Interviewer: The target is a DUF2783 domain-containing protein from Pseudomonadota: MPLRNLADLQNELARLYRGAKSGDVPVADASRLANILQILARLVEGADLEQRIAALEAAEPNNRRRRHG

The starting design is an 89-residue minibinder: SLEEAVEEIEEAKIAKLDEELEEGDFESAAEQLLDILDFQSKTVDKAVEIAEESGFELSEEVVDLVREQIESLRERVEEFIENYEKSQQ

Predicted structure:
């Protein structure tokens, strides 16, 4: 059973592969499109920025440790 | 390649963000995060353009999911900024 975001992108990669093999997508275009799909996969995961945003949110005034003084 | 250019630019932007986070300059870090998210949104727009030029139909659902993720992260950063501004009053 596919995971929603990753499975959708894997299906697009599979569709691109079949198009290139059949000749419906020129090979040079297939390479560019594969790079594009990998960029989109990274963006949909958002892991790079999620960690940084979590660090920012941990600094919110409501989350700050109370000073003793 | 587009992938190489995007990664190089994003790496530089993230390095600046990491410096701001390390220094505790959270207002600047939030602004830098918004800049990175804007760059990612433009990258998605360019990706759609290139796919259309190549005749490959990207699923609207996949593009929408990516755009929704970017917007979700933007909303979190904007919420931080709003809360930070309230803490200054």
């Amino acid at each position: 059973m596919p995971l929603r975001n990753l499975a959708d992108l894997q299906n697009e990669l599979a569709r691109l592969y079949r198009g290139a093999k059949s000749g419906d997508v020129p090979v040079a275009d297939a390479s560019r499109l594969a790079n594009i799909l990998q960029i989109l996969a990274r963006l949909v995961e958002g892991a790079d920025l999620e960690q940084r945003i979590a660090a920012l949110e941990a600094a919110e005034p409501n989350n700050r440790r109370r000073r003793h003084g | 390649s587009l992938e190489e250019a995007v990664e190089e630019i994003e790496e530089a932007k993230i390095a600046k963000l990491d410096e701001e986070l390390e220094e505790g300059d959270f207002e600047s870090a939030a602004e830098q995060l918004l800049d990175i998210l804007d760059f990612q949104s433009k990258t998605v727009d360019k990706a759609v353009e290139i796919a259309e030029e190549s005749g490959f139909e990207l699923s609207e659902e996949v593009v929408d999911l990516v755009r929704e993720q970017i917007e979700s992260l933007r909303e979190r950063v904007e919420e931080f900024i709003e809360n930070y501004e309230k803490s200054q009053q």

How does it sit?

Designer: All three binder helices meet the target. Helix 1 forms salt bridges with target R42 and R52, while helices 2 and 3 cover hydrophobic target residues including L43, L49, I53 and L56. The loop between those two rests F56 against target R15, L16 and L33. All structures and binding outcomes here are computed, not measured.

Interviewer: The first trial changes the binder's I to Q at position 14 and F to W at position 56. What happens?

Designer: It ranks worse than the start, which remains the parent, meaning the best design so far. Position 14 in helix 1 stays peripheral, and W56 keeps phenylalanine's partners. Nearby, binder S59 loses its backbone hydrogen bond to target E12, a possible cost.

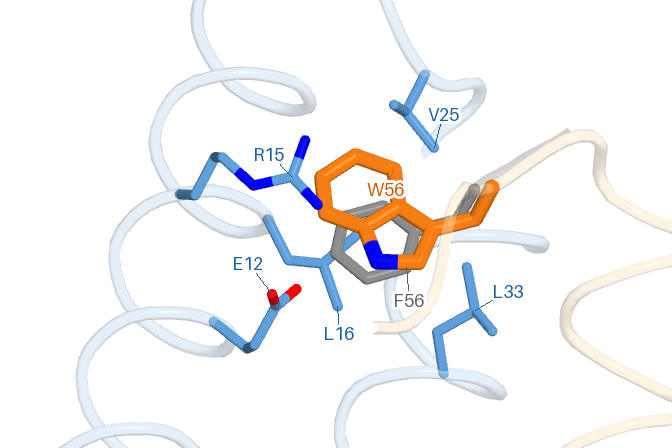
F to W at position 56, old side chain gray and new orange, with target R15, L16 and L33 in blue. Only one of the repeated predictions is pictured each time, with dashes for its possible hydrogen bonds; the description keeps to bonds found in a majority of the models.

Interviewer: And F to W at position 56 with L to R at position 73?

Designer: That pair is predicted to improve binding, and both carry forward. In helix 3, R73 keeps leucine's contacts with target E50 and I53, adding a salt bridge to that glutamate and hydrogen bonds to the backbone of target L43, V44 and E45. Arginine's long stem and charged tip plausibly suit this mixed surface, though W56, trading target R15 for V25, may contribute.

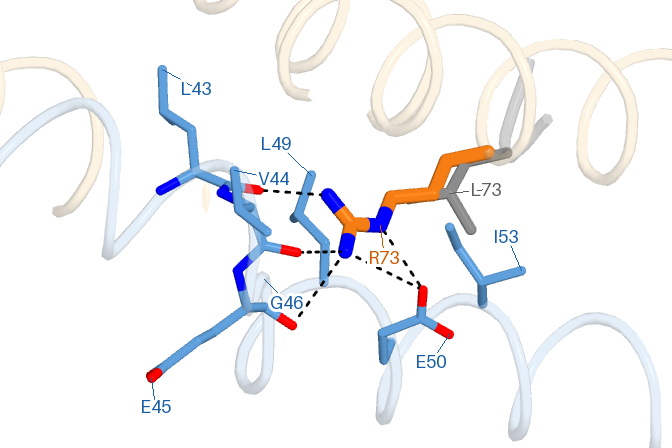
L to R at position 73, with target L43, V44, E45, E50 and I53.

Interviewer: What about E to R at position 3 and E to P at position 79?

Designer: The modelled interaction gets weaker. R3 gains a hydrogen bond to target N35, but binder N83 loses its hold on target E60. Proline lacks a backbone hydrogen bond donor, so P79 may distort that end of helix 3.

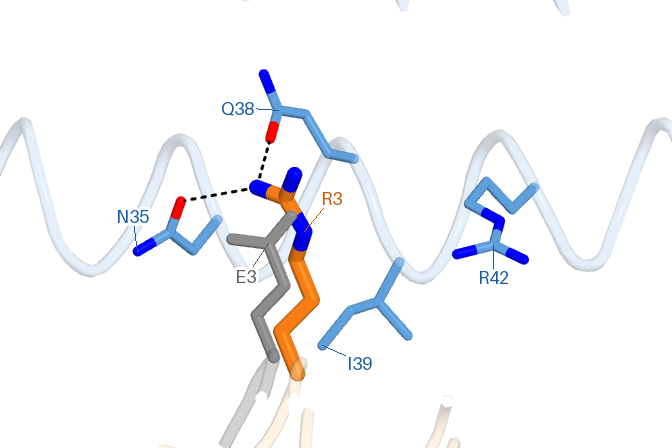
E to R at position 3, with target N35 and I39.

Interviewer: E to L at position 10, alone?

Designer: It is expected to be a weaker binder. The helix 1 glutamate only grazes target L43, and leucine finds no lasting partner. Binder R73 also loses hydrogen bonds to target V44 and E45, so the cost may be indirect.

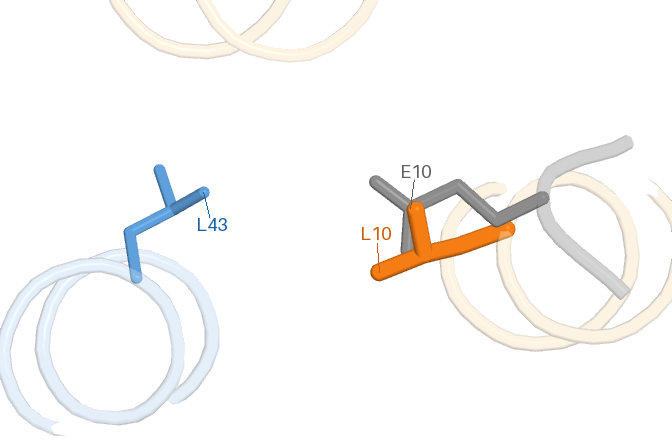
E to L at position 10, with target L43.

Interviewer: How do E to A at position 3 and L to I at position 33 fare?

Designer: They rank worse. A3 still meets target I39, and I33 in helix 2 keeps target I53 while adding L49. The contacts don't explain the decline.

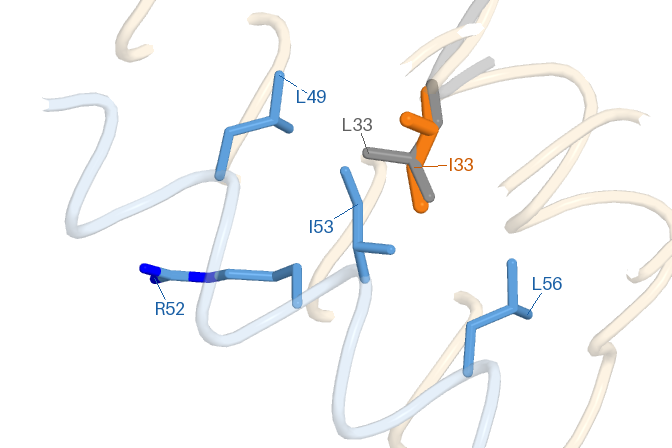
L to I at position 33, with target L49 and I53.

Interviewer: F to H at position 26, with A to P at position 47?

Designer: These helix 2 edits are predicted to impair binding. H26 still lies against target L56 and A59, and P47 reaches target L40 as well as I36. Histidine may be too polar for its patch, or proline may strain the helix.

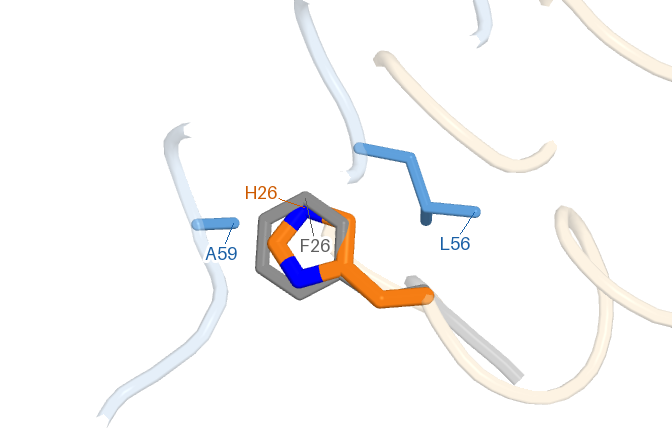
F to H at position 26, with target L56 and A59.

Interviewer: What does L to I at both positions 2 and 21 do?

Designer: The ranking hardly moves, so the parent stays. In helix 1, position 2 lets go of target I39, while position 21 remains against target R52.

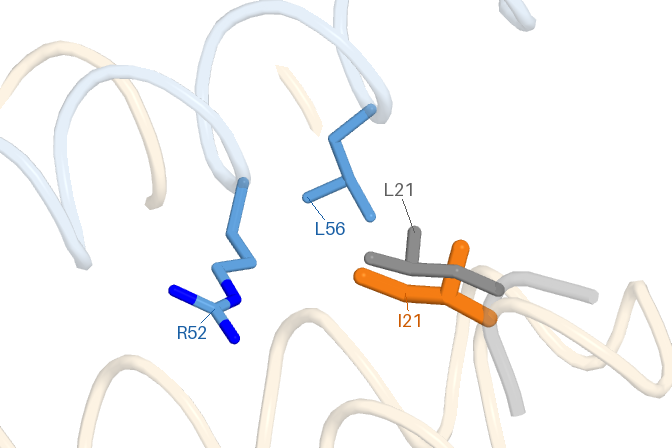
L to I at position 21, with target R52 and L56.

Interviewer: And I to Q at position 14 with E to Q at position 57?

Designer: The modelled interaction gets stronger, and both are kept. Like isoleucine, Q14 only skims target D48 and R52. Loop position 57, previously without a steady partner, now brushes target E12. Removing a negative charge there might help, but such faint contacts settle little.

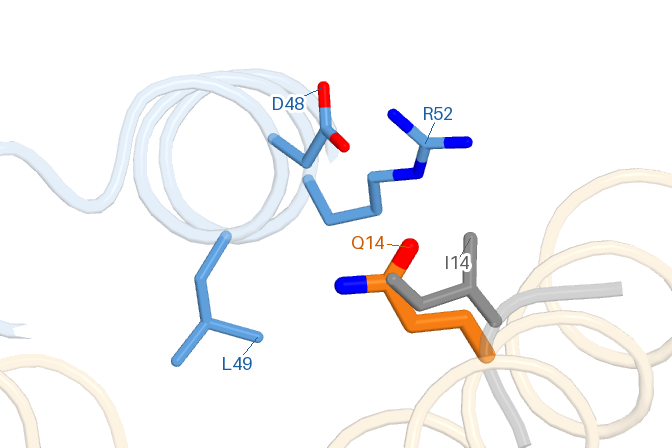
I to Q at position 14, with target D48, L49 and R52.

Interviewer: V to F at position 44 and L to S at position 58?

Designer: That ranks far worse. F44 in helix 2 presses against target L40 and L43, which valine scarcely reaches, while S58 loses leucine's light contacts. The binder shifts, giving up contacts with target L33, I36 and I39. Added bulk may wedge the surfaces apart, or serine may loosen the loop.

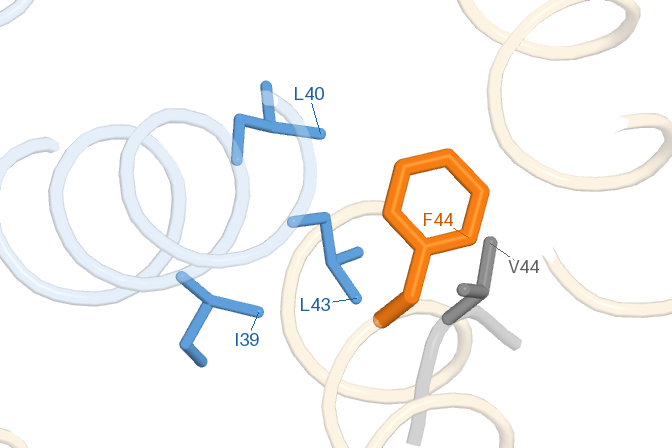
V to F at position 44, with target I39, L40 and L43.

Interviewer: What about L to T at position 65 and R to Y at position 76?

Designer: Expect a much weaker binder from these helix 3 edits. T65 stays against target N5. Y76 still meets target I53 and hydrogen bonds to target E57, but arginine's salt bridges to target E50 and E57 disappear. Losing the charge between those acids is the likeliest cause, though it isn't isolated.

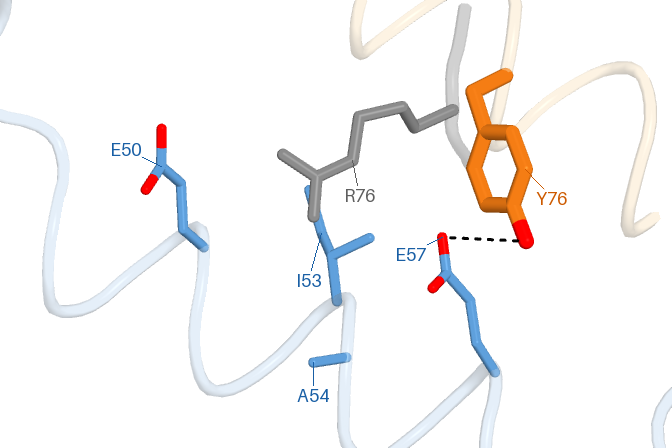
R to Y at position 76, with target E50, I53 and E57.

Interviewer: F to L at position 26, plus L to I at position 58?

Designer: Together they are predicted to impair binding. L26 retains target L56 and A59, and I58 sits more firmly on target L40. However, binder W56 and S59 lose hydrogen bonds to target E12, suggesting a disturbed loop.

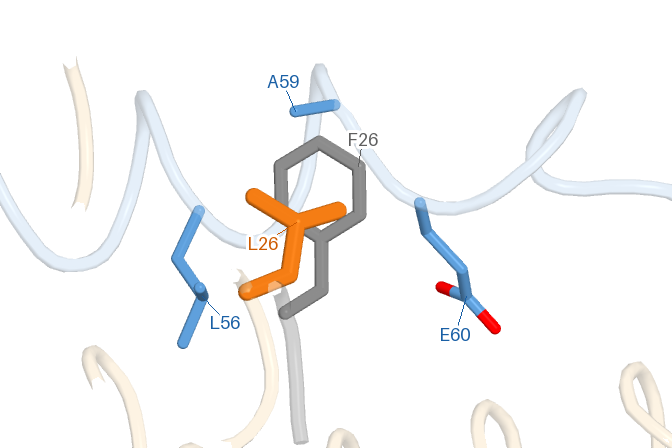
F to L at position 26, with target L56, A59 and E60.

Interviewer: How about L to W at position 2 and L to N at position 65?

Designer: This is expected to be a stronger binder and becomes the parent. W2 covers target I39, as leucine does. N65 turns a simple contact with target N5 into hydrogen bonds with target N5 and D8. An amide seems suited to that polar patch, though either edit could supply the gain.

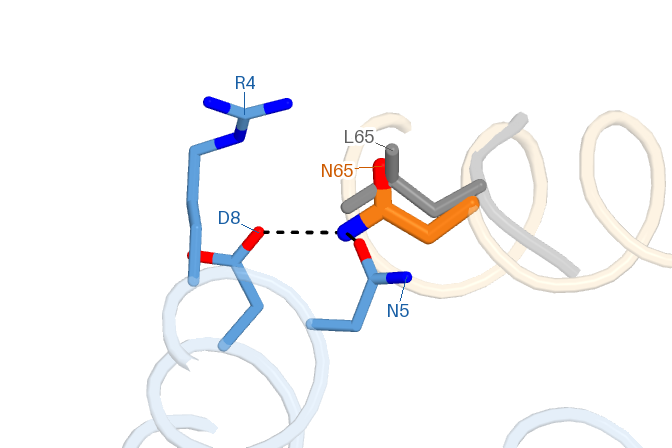
L to N at position 65, with target R4, N5 and D8.

Interviewer: S to A at position 59, by itself?

Designer: It ranks better and carries forward. This loop residue bonds to target E12 through its backbone both before and after, so the hydroxyl appears dispensable. The contacts leave the gain unexplained.

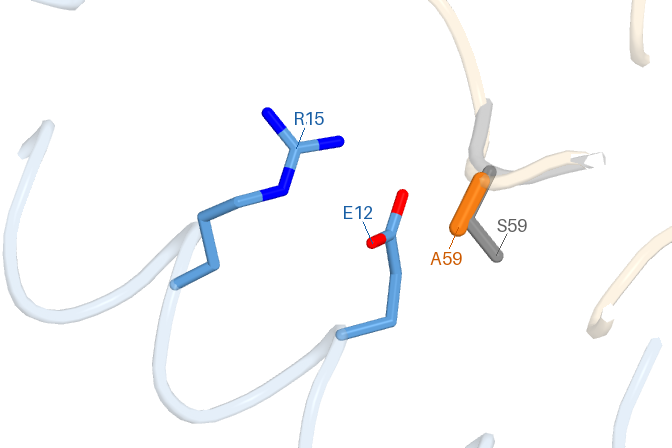
S to A at position 59, with target E12 and R15.

Interviewer: And N to A at position 65 with R to Q at position 73?

Designer: The modelled interaction weakens. A65 loses the hydrogen bonds to target N5 and D8. Q73 bonds to the backbone of target G46, but gives up arginine's backbone bonds and its salt bridge to target E50. Both sets of losses plausibly matter.

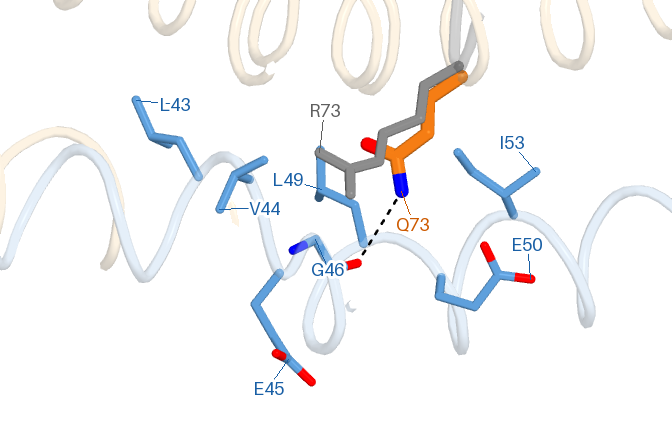
R to Q at position 73, with target G46, E50 and I53.

Interviewer: F to L at position 26 with Q to M at position 57?

Designer: Predicted binding is about the same, and neither is kept. L26 preserves the contacts with target L56 and A59. Position 57 bonds to target R15 through its backbone, which methionine can do too.

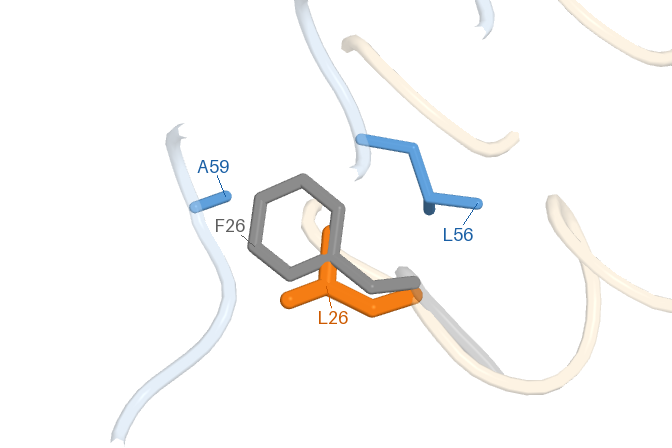
F to L at position 26, with target L56 and A59.

Interviewer: What comes of L to P at position 17 and L to Q at position 33?

Designer: They are predicted to impair binding severely. Position 33 abandons target L49, I53 and L56 for target R52. P17 still touches that arginine, but binder D18 loses its salt bridge to it. A polar group on a hydrophobic patch and a proline within helix 1 could each be costly.

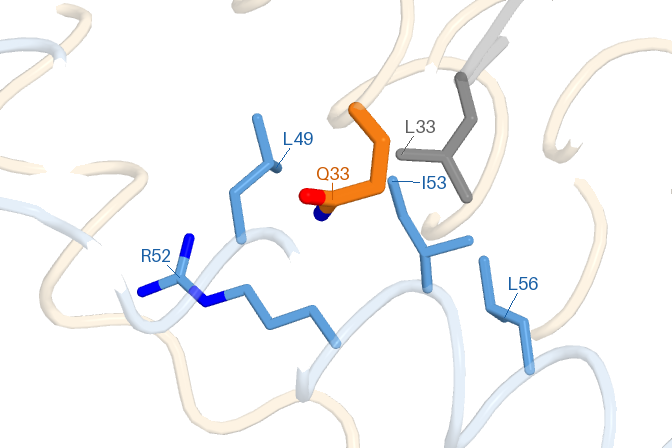
L to Q at position 33, with target L49, R52, I53 and L56.

Interviewer: L to I at position 58, alone?

Designer: It ranks level with the parent, which stays. Isoleucine exchanges several glancing contacts for a firmer one with target L40. So both edits of the earlier pair at 26 and 58 appear tolerated here, and their setback may depend on the combination or that parent.

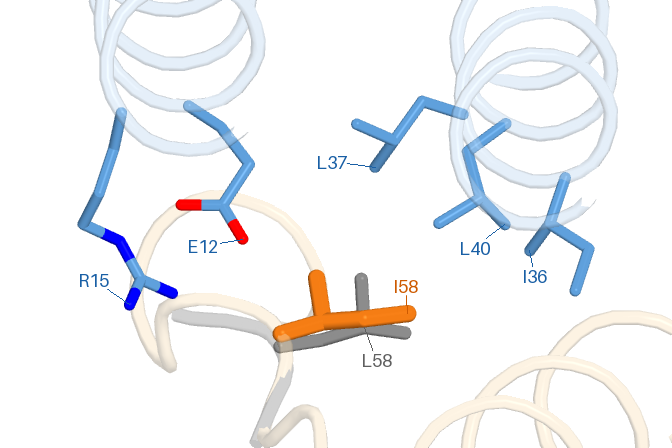
L to I at position 58, with target E12, L37 and L40.

Interviewer: Q to E at position 57 and F to Y at position 80?

Designer: The modelled interaction is essentially unchanged, so neither carries forward. Binder E57 keeps the backbone bond to target R15, and Y80 in helix 3 lies against target L56 and E60 just as phenylalanine does.

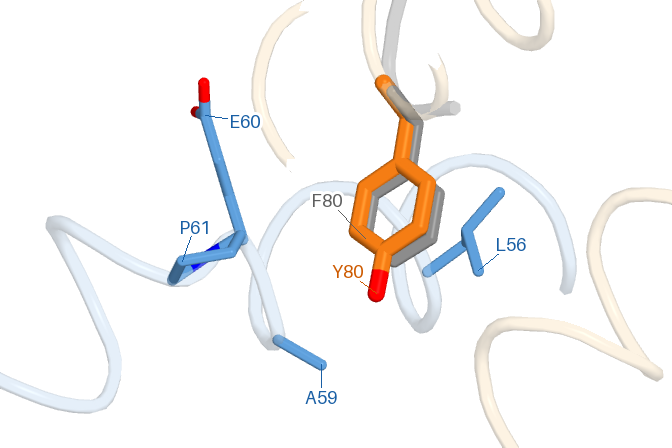
F to Y at position 80, with target L56 and E60.

Interviewer: Which design is best overall?

Designer: The one from the trial of S to A at position 59. It carries W2, Q14, W56, Q57, A59, N65 and R73, and ranks far better than the start, with a confidently predicted interface: SWEEAVEEIEEAKQAKLDEELEEGDFESAAEQLLDILDFQSKTVDKAVEIAEESGWQLAEEVVDNVREQIESRRERVEEFIENYEKSQQ

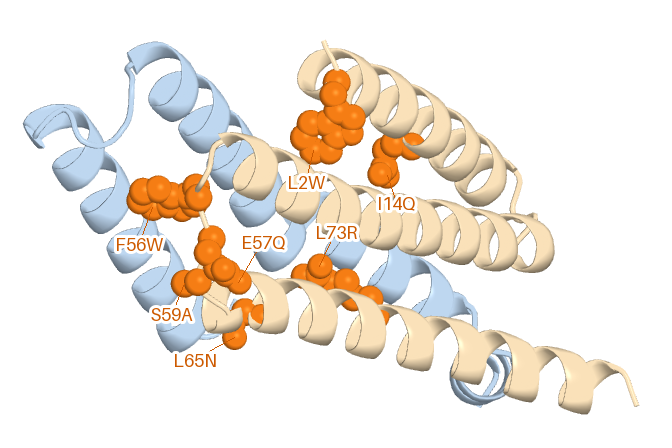
The final complex, target pale blue and binder pale orange, with side chains that differ from the start as orange spheres.

Interviewer: What does this target want from a binder?

Designer: The predictions favor hydrophobic contacts bordered by matched polar groups, though most evidence comes from paired edits. Binder position 33 suits leucine against target L49, I53 and L56, with a hydrophobic residue at 26 and an aromatic at 80 beside it. Arginines at 73 and 76 serve the acidic patch of target E50 and E57, and the former also bonds to target backbone. Asparagine at 65 matches target N5 and D8, while acids at 10 and 18 pair with target R42 and R52.

In the loop, the predictions favor tryptophan at 56, leucine or isoleucine at 58 and alanine at 59, with latitude at 57. They argue against prolines within helices, a polar residue at 33, leucine at 10, neutralizing either arginine, and bulk at 44 combined with serine at 58.